# Nanobody design against a polymerase nucleotidyl transferase domain

The target is a polymerase nucleotidyl transferase domain-containing protein from Candidatus Uhrbacteria.

Target sequence: MTINEIRNRTKPVFAVNNVTFAGVFGSVARGEGTPSSDIDLLVALRGRRSLLDLIRLQRELEEVLQHRVDLIPIDSLHPRVKPQAMAELCDIYGQRPAL

Starting nanobody, numbered sequentially along the chain: EVQLVESGGGLVQTGGSLRLSCTASGSLFDAYFIGWYRQVPGTQYELVAGILGYRVIVYEDSVKGRFTISRDNAKNTLYLQMNSLKPEDTGMYYCAGLWRGEPDYSWGQGTQVTVSS

This is the structural model for those sequences.
């Protein structure tokens, strides 16, 4: 699945779930993805997010993508991995937050 | 339907430690979320610690630095290491999660943790 296909399928889901930014990282972002690859998504949400909001978002994204999604809020990235994830990030929705 | 069985609860003195285990009948990799909740009778369930997706760990503020959630995917087992226990940690501890393909959360029957002064 290409980045453009991911962008097009996920846009309605992000719009209704208060997502302010989303990007693809990992194997799909590096062009190393296979048809069975999980899709690694980094997201930022407006306001306070609940765990239930994140679970719902993950379920809805998997429904439209028909792939497993590893959904990571940007403020939950471990500091050791954050530079690498940000470096390969392909923006698909909204504006990348300052960091 | 995924079934969850908790163990490891008990009576412990303030400052003590317990390790809770939760064995799932399905793969932990197939869960959107799996975690530990607790309840003191007459109150709402409180999320203690959880794993969202593959690697996002959340903790309730009052347990940060004292409790550690982990999992062993080969054994389909979720753990909660509880250190520096306080009387306010007393309650019934439940393992709960939401698996792909399931409409609702699966809950275990609970294991009692009692922390004495």
């Amino acid at each position: 699945m290409t980045i453009n296909e991911i962008r097009n399928r996920t846009k309605p889901v992000f719009a209704v779930n208060n997502v302010t930014f989303a990007g693809v990282f990992g194997s799909v972002a590096r062009g190393e993805g296979t048809p069975s690859s999980d899709i690694d998504l980094l997201v930022a949400l407006r306001g306070r997010r609940s765990l239930l909001d994140l679970i719902r978002l993950q379920r809805e994204l998997e429904e439209v993508l028909q792939h497993r999604v590893d959904l990571i809020p940007i403020d939950s990235l471990h500091p050791r991995v954050k530079p690498q994830a940000m470096a390969e990030l392909c923006d698909i929705y909204g504006q990348r937050p300052a960091l | 339907e995924v079934q969850l069985v908790e163990s490891g609860g008990g009576l412990v003195q303030t400052g003590g430690s317990l390790r809770l285990s939760c064995t799932a009948s399905g793969s932990l990799f197939d869960a959107y979320f799996i975690g530990w909740y607790r309840q003191v009778p007459g109150t709402q369930y409180e999320l203690v610690a959880g794993i969202l997706g593959y690697r996002v760990i959340v903790y309730e503020d009052s347990v940060k630095g004292r409790f550690t959630i982990s999992r062993d995917n080969a054994k389909n087992t979720l753990y909660l290491q509880m250190n520096s226990l306080k009387p306010e940690d007393t309650g019934m501890y439940y393992c709960a999660g939401l698996w792909r393909g399931e409409p609702d959360y699966s809950w275990g029957q609970g294991t009692q943790v009692t922390v004495s002064s």

All structures and effects on binding here are computed, and none has been tested by experiment.

## The aspartate patch and helical surface

In trial 1, the Y54R change is predicted to help binding. In the binder's CDR2, Tyr54 hydrogen-bonds to target Asp38 and rests against target Asp70. Arg54 forms a salt bridge with Asp38, stays against Asp70 and adds a hydrogen bond to it from its own backbone. A positive side chain probably suits this acidic patch better than a neutral ring. The variant becomes the current lead.

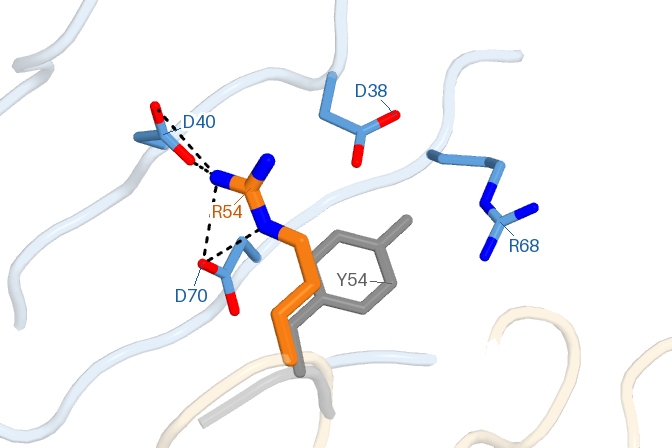
Y54R is shown with the old side chain in gray, the new one in orange, and target Asp38, Asp40, Arg68 and Asp70 in blue. Only one of the repeated predictions is pictured each time, with dashes for its possible hydrogen bonds; only those that persist from model to model count as bonds in the text.

In trial 2, our model estimates that F29S/L52F/L98Y/E102Y boosts binding. In CDR2, binder Leu52 touches target Leu54 and Ile55, while the larger Phe52 also reaches target Leu51, Gln58 and Leu71. In CDR3, Leu98 only grazes target Ile55 and Arg59, whereas Tyr98 settles against Ile55 and hydrogen-bonds to Arg59. Binder Tyr32 also picks up contact with Ile55.

In CDR1, Ser29 keeps the backbone hydrogen bond that Phe29 makes to target Arg68. Binder Glu102 only brushes Arg59, and Tyr102 finds no lasting partner in this model. Fuller coverage of the hydrophobic surface is a plausible explanation, but this trial cannot divide the credit among the swaps. All four pass into the current lead.

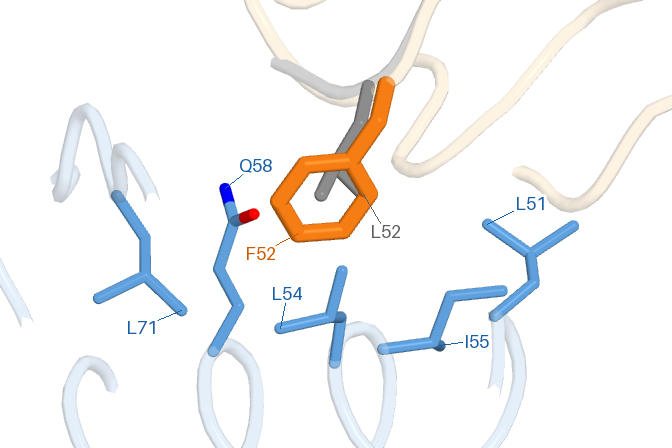
The binder's L52F swap is shown with target Leu51, Leu54, Ile55, Gln58 and Leu71.

In trial 3, the binding call for Y105E is a predicted gain. Tyr105 in CDR3 makes only glancing contact with target Leu51 and Ile55, and Glu105 makes no consistent contact at all. Meanwhile, binder Tyr98 comes to rest against target Leu52. Removing the ring may let the loop sit better, though the benefit appears indirect. Glu105 joins the current lead.

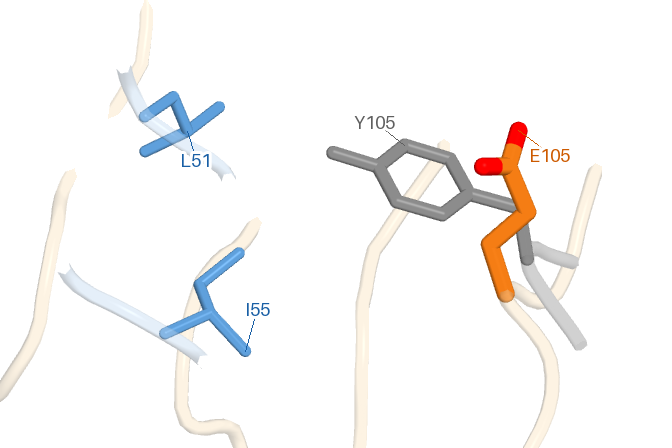
Y105E is shown near target Leu51 and Ile55.

## Around Gln58, Arg59 and Glu62

In trial 4, the R100K change is predicted to hurt binding severely. Arg100 in CDR3 forms a salt bridge with target Glu62 and lies against target Arg68 despite their like charges. Lys100 loses both interactions and scarcely reaches Glu62. Positive charge alone therefore seems insufficient. Arginine's longer reach and flat guanidinium group, which can stack against another arginine, may be what fits here. Arg100 stays.

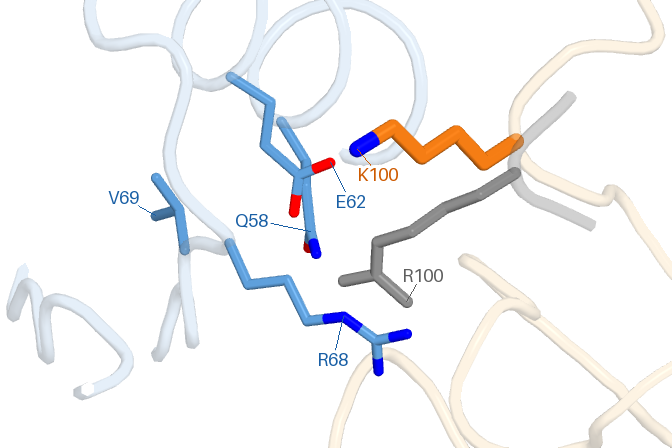
R100K is shown with target Gln58, Glu62, Arg68 and Val69.

In trial 5, our model estimates that G53N diminishes binding. Gly53 in CDR2 has no regular partner on the target. Asn53 hydrogen-bonds to target Gln58 and the backbone of target Leu71, and binder Arg100 gains a hydrogen bond to the backbone of target Val69. However, binder Phe52 loses its contact with Gln58, and binder Arg54 no longer rests against target Asp70. The added side chain may crowd its neighbors at a cost the new bonds cannot repay. The current lead keeps Gly53.

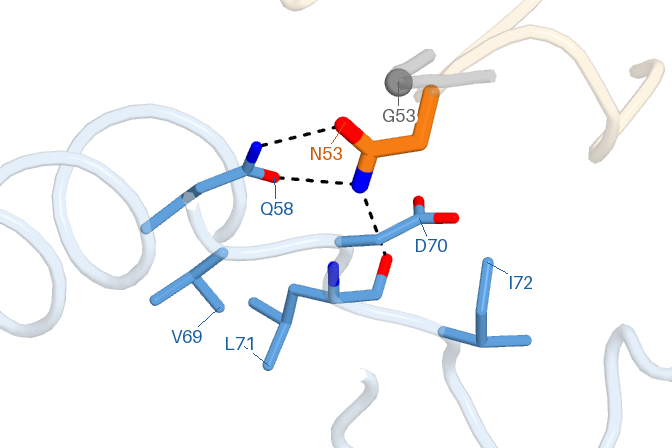
G53N is shown among target Gln58, Val69, Asp70, Leu71 and Ile72.

In trial 6, the binding call for Y98E is no appreciable predicted change. Binder Tyr98 covers target Leu52 and Ile55, while Glu98 gives up those contacts for a salt bridge with target Arg59. This CDR3 position seems able to use either the hydrophobic surface or the nearby charge to similar effect. Tyr98 is retained.

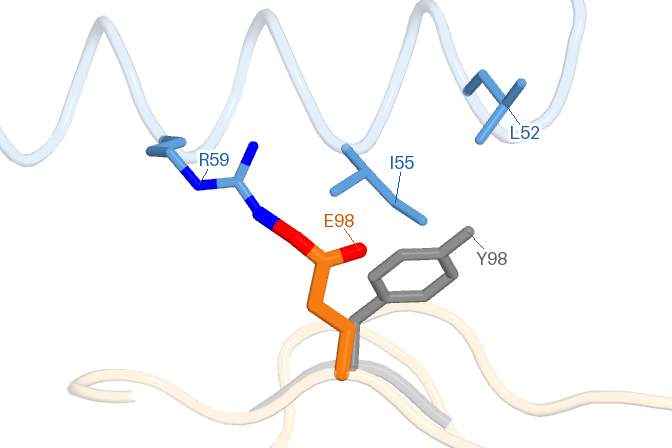
Y98E is shown with target Leu52, Ile55 and Arg59.

In trial 7, the S29K/D30G/Y32D/Y98F change is expected to hurt binding badly. Binder Ser29 and Asp30 hold target Arg68 through a backbone hydrogen bond and a salt bridge, respectively. Lys29 hardly meets Arg68, and Gly30 loses contact. Binder Tyr32 lies against target Gln58 and Arg59 and hydrogen-bonds to target Glu62. Asp32 instead pairs with Arg59, but brings its negative charge close to Glu62. Phe98 keeps the contacts of Tyr98 with target Leu52 and Ile55.

The contact changes point to CDR1, through the lost hold on Arg68 and possible repulsion from Glu62, although no single swap can be blamed. None is carried forward.

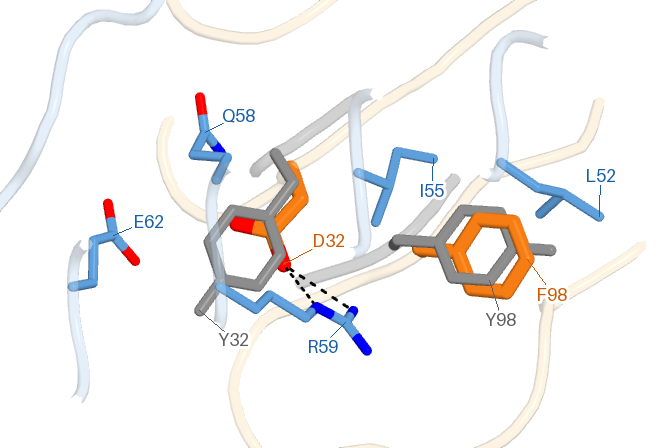
Y32D and Y98F are shown with target Leu52, Ile55, Gln58, Arg59 and Glu62.

## The Ile55 face and the neighboring strand

In trial 8, our model estimates that F33E sharply diminishes binding. Phe33 in CDR1 sits against target Leu51 and Ile55. With Glu33, no reliable bound arrangement emerges, so there are no new contacts to read. Putting a carboxylate against nonpolar side chains would probably cost both hydrophobic contact and favorable interactions with water. Phe33 stays.

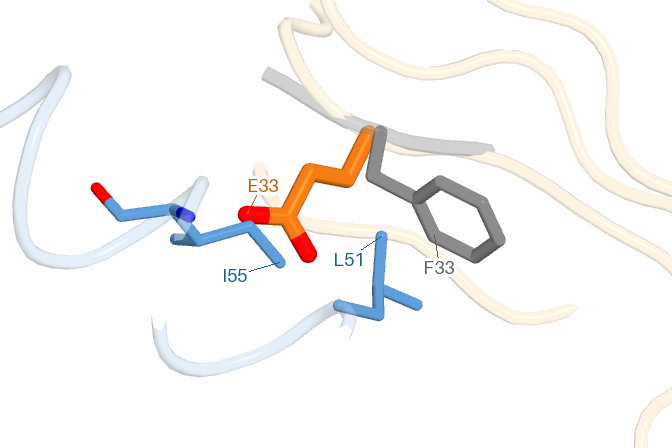
F33E is overlaid on the earlier design's pose beside target Leu51 and Ile55.

In trial 9, the binding call for G53S is essentially no change in the model. Where binder Gly53 has no partner, Ser53 hydrogen-bonds to target Gln58, Asp70 and the backbone of Leu71. Unlike asparagine, serine displaces no neighboring contacts, which suggests that space here is limited. Its hydrogen bonds may simply replace those the same groups would make with water. The current lead is unchanged.

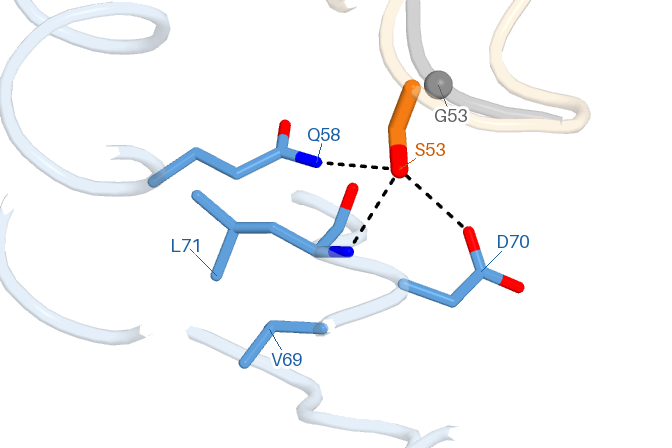
G53S is shown with target Gln58, Val69, Asp70 and Leu71.

In trial 10, the D30S/Y32A/F33L/R55K change is predicted to hurt binding heavily. In the current lead, CDR1 residue Asp30 pairs with target Arg68, Tyr32 meets target Gln58, Arg59 and Glu62, and Phe33 covers target Leu51 and Ile55. In CDR2, Arg55 forms salt bridges with target Asp40 and Asp70 and leans on target Ile72. The variant cannot be placed on the target with confidence. Shortening so many contacting side chains may remove too much support, but their separate effects are unknown. The set is dropped.

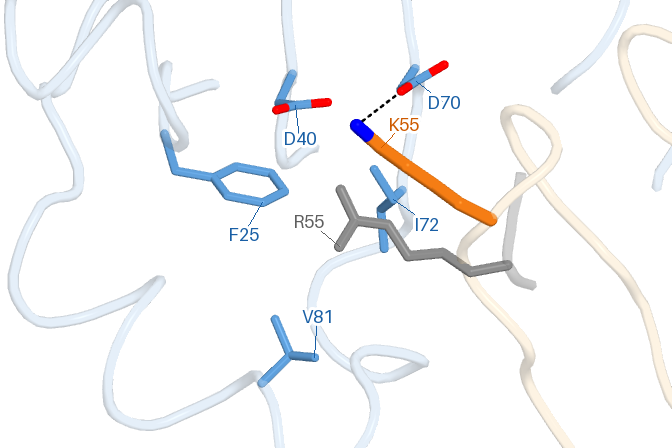
R55K is shown with target Phe25, Asp40, Asp70, Ile72 and Val81.

In trial 11, our model estimates that F52L diminishes binding. Binder Phe52 spans target Leu54, Ile55, Gln58 and Leu71, while leucine retains only Leu54. Binder Tyr32 gains some contact with target Glu62, apparently too little to compensate. This reversal isolates one swap from trial 2 and suggests that the larger ring is useful for bridging the target's helix and strand. Phe52 stays.

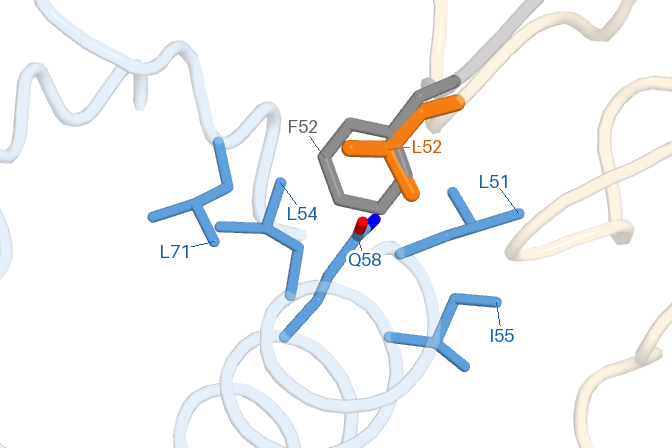
F52L is shown with target Leu51, Leu54, Ile55, Gln58 and Leu71.

In trial 12, the binding call for F33Y is a predicted loss. Binder Tyr33 touches target Leu51 and Ile55 just as Phe33 does, so the contacts do not explain the difference. Together with the glutamate result, it suggests that this spot disfavors polar groups, even a hydroxyl on the same ring. The current lead keeps Phe33.

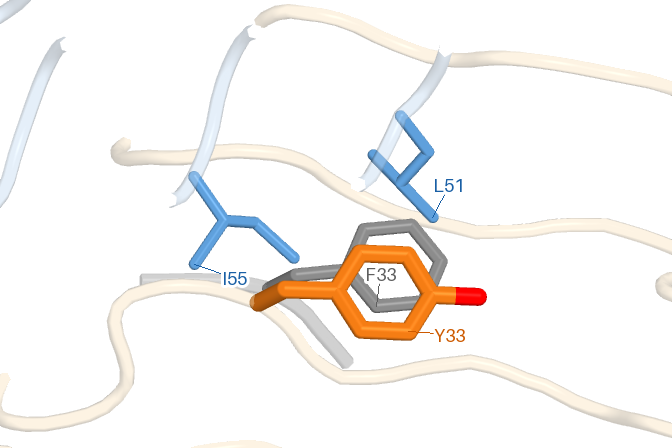
F33Y is shown beside target Leu51 and Ile55.

In trial 13, the Y32L/F33Q/V56I/Y98L change is expected to hurt binding greatly. It alters binder Tyr32 beside target Gln58, Arg59 and Glu62, along with Phe33 and Tyr98 on the hydrophobic surface around target Ile55. It also enlarges Val56, a CDR2 residue lying against target Ile72, Pro73 and Ser76. The modeled complex is too uncertain to show what the replacements touch. A polar Gln33 is a reasonable suspect given the other results at that position, but it is not tested alone. The variant is set aside.

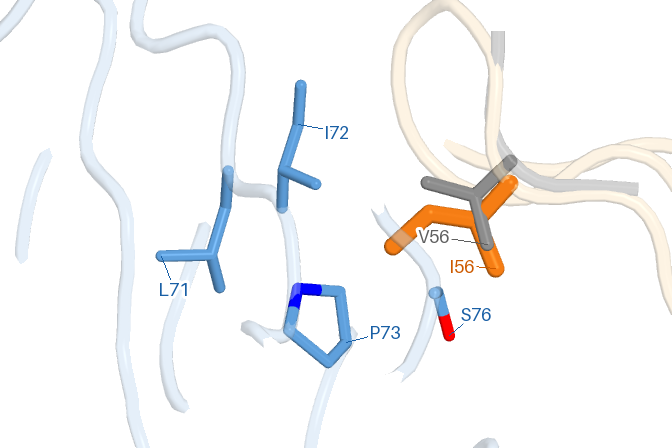
V56I is overlaid on the earlier design's pose with target Leu71, Ile72, Pro73 and Ser76.

## The charged edge from Arg59 to Arg68

In trial 14, our model estimates that R100G strongly diminishes binding. Glycine removes the binder side chain that pairs with target Glu62 and lies along target Arg68, and no dependable binding position is found. It may also make CDR3 more flexible. As with lysine, removing the guanidinium group appears to cost far more than any relief from repulsion by Arg68. Arg100 remains.

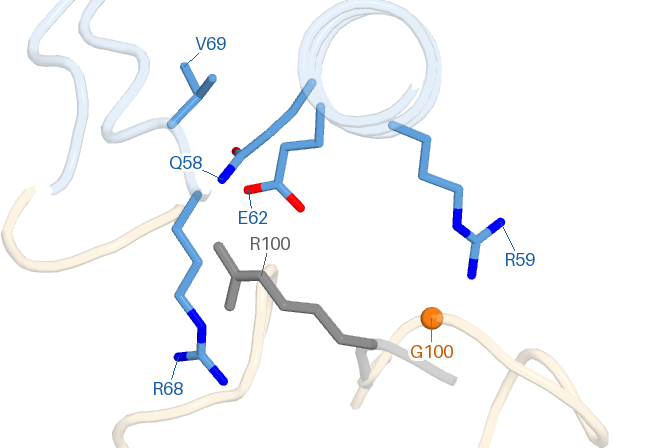
R100G is overlaid on the earlier design's pose with target Gln58, Arg59, Glu62, Arg68 and Val69.

In trial 15, the binding call for Y32L is a predicted gain. Binder Leu32 keeps the contacts of Tyr32 with target Gln58 and Arg59 but gives up the hydrogen bond to target Glu62. Binder Arg100 now nestles against Glu62 in addition to forming its salt bridge. A compact nonpolar side chain may fit the helix while leaving more room for that pairing. The result also suggests that Y32L alone does not account for the loss in trial 13. Leu32 enters the current lead.

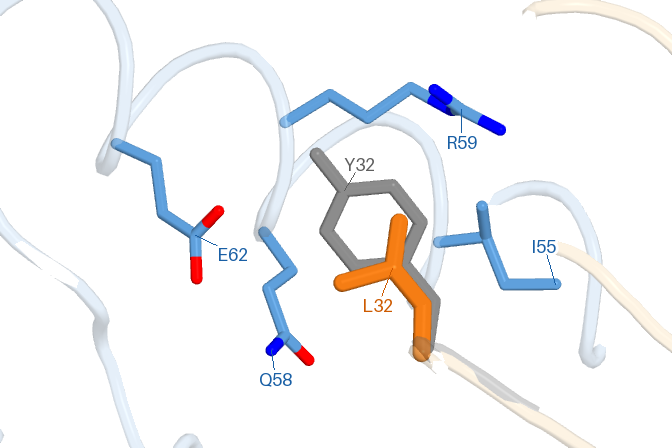
Y32L is shown with target Ile55, Gln58, Arg59 and Glu62.

In trial 16, the W99E change is predicted to hurt binding severely. Both Trp99 and Glu99 in CDR3 make only marginal contact with target Arg59, and binder Val56 gains contact with target Pro73. These contacts do not account for so large a loss. Tryptophan may support the shape of the loop between Tyr98 and Arg100, although that is conjecture. Trp99 stays.

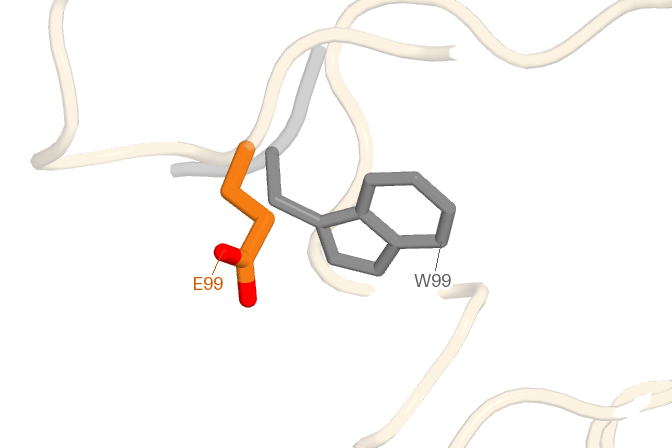
W99E is shown with no target residue close enough to be drawn.

In trial 17, our model estimates that L32F diminishes binding. Binder Phe32 keeps leucine's contacts with target Gln58 and Arg59 and extends to target Ile55 and Glu62. Touching more of the target does not pay off here. Both phenylalanine and tyrosine reach Glu62 and fare worse than leucine, so a ring may intrude on space that binder Arg100 uses better. Leu32 is retained.

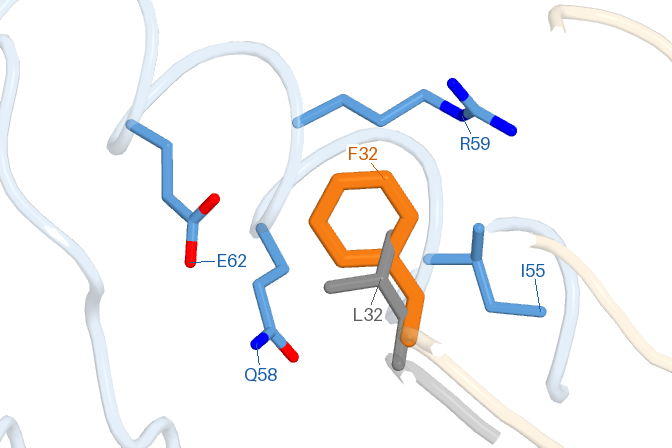
L32F is shown with target Ile55, Gln58, Arg59 and Glu62.

In trial 18, the binding call for D30I is a large predicted loss. Asp30 in CDR1 forms a salt bridge with target Arg68, which the nonpolar Ile30 only skims. The aspartate probably anchors this edge and may also offset the positive charge where target Arg68 meets binder Arg100. Its loss could likewise contribute to the results of trials 7 and 10. Asp30 stays.

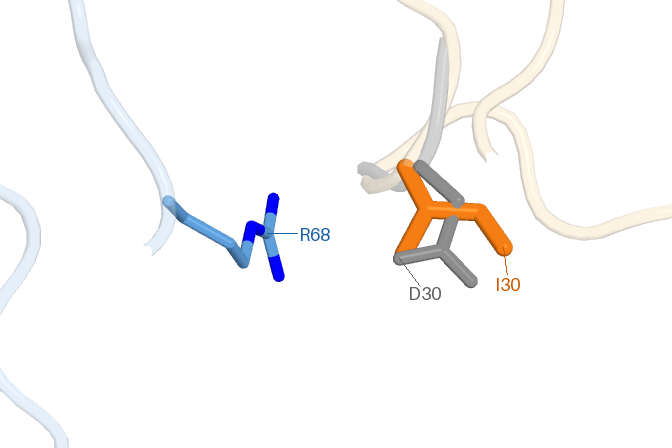
D30I is shown beside target Arg68.

## The whole interface

The best design overall comes from trial 15 and carries F29S/Y32L/L52F/Y54R/L98Y/E102Y/Y105E. It is predicted to bind far better than the starting nanobody, with moderate confidence in the modeled interface. In this complex, binder Arg54 forms salt bridges with target Asp38, Asp40 and Asp70, and the backbone of binder Tyr102 hydrogen-bonds to target Arg59.

Final sequence: EVQLVESGGGLVQTGGSLRLSCTASGSLSDALFIGWYRQVPGTQYELVAGIFGRRVIVYEDSVKGRFTISRDNAKNTLYLQMNSLKPEDTGMYYCAGYWRGYPDESWGQGTQVTVSS

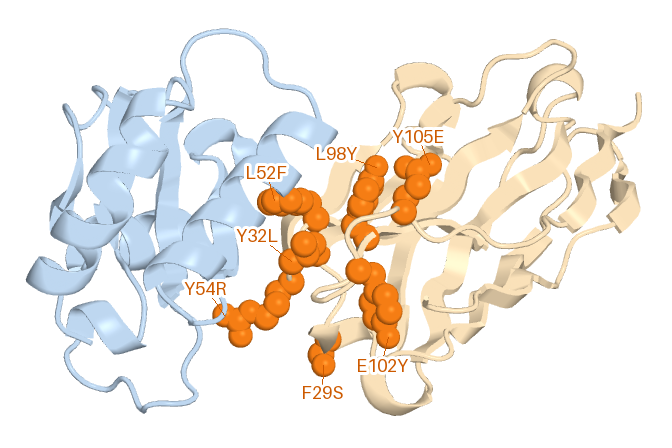
The final complex is shown with the target in pale blue, the binder in pale orange, and side chains that differ from the start as orange spheres.

The predictions favor a hydrophobic center with well-matched charges around it. On the target's helical face, binder Phe33 covers Leu51 and Ile55, while binder Phe52 reaches from Leu54, Ile55 and Gln58 across to Leu71. Binder position 32 does best with a compact leucine against target Gln58 and Arg59. Position 98 is more tolerant, accepting tyrosine against the hydrophobic surface or glutamate paired with Arg59.

At the edges, the models favor arginine at binder position 54 for the aspartate patch, aspartate at 30 for target Arg68, and arginine at 100 for target Glu62. Binder Arg55 also engages the aspartates and Val56 rests on target Ile72, though neither is tested alone. Away from direct contact, the predictions prefer glutamate to tyrosine at binder position 105 and strongly prefer tryptophan to glutamate at 99.

The swaps predicted to weaken binding, and so the ones to avoid, also include polar groups at binder position 33, a smaller side chain at 52, an aromatic ring in place of Leu32, anything as bulky as asparagine at 53, and loss of Asp30 or Arg100, even when lysine preserves the latter's charge.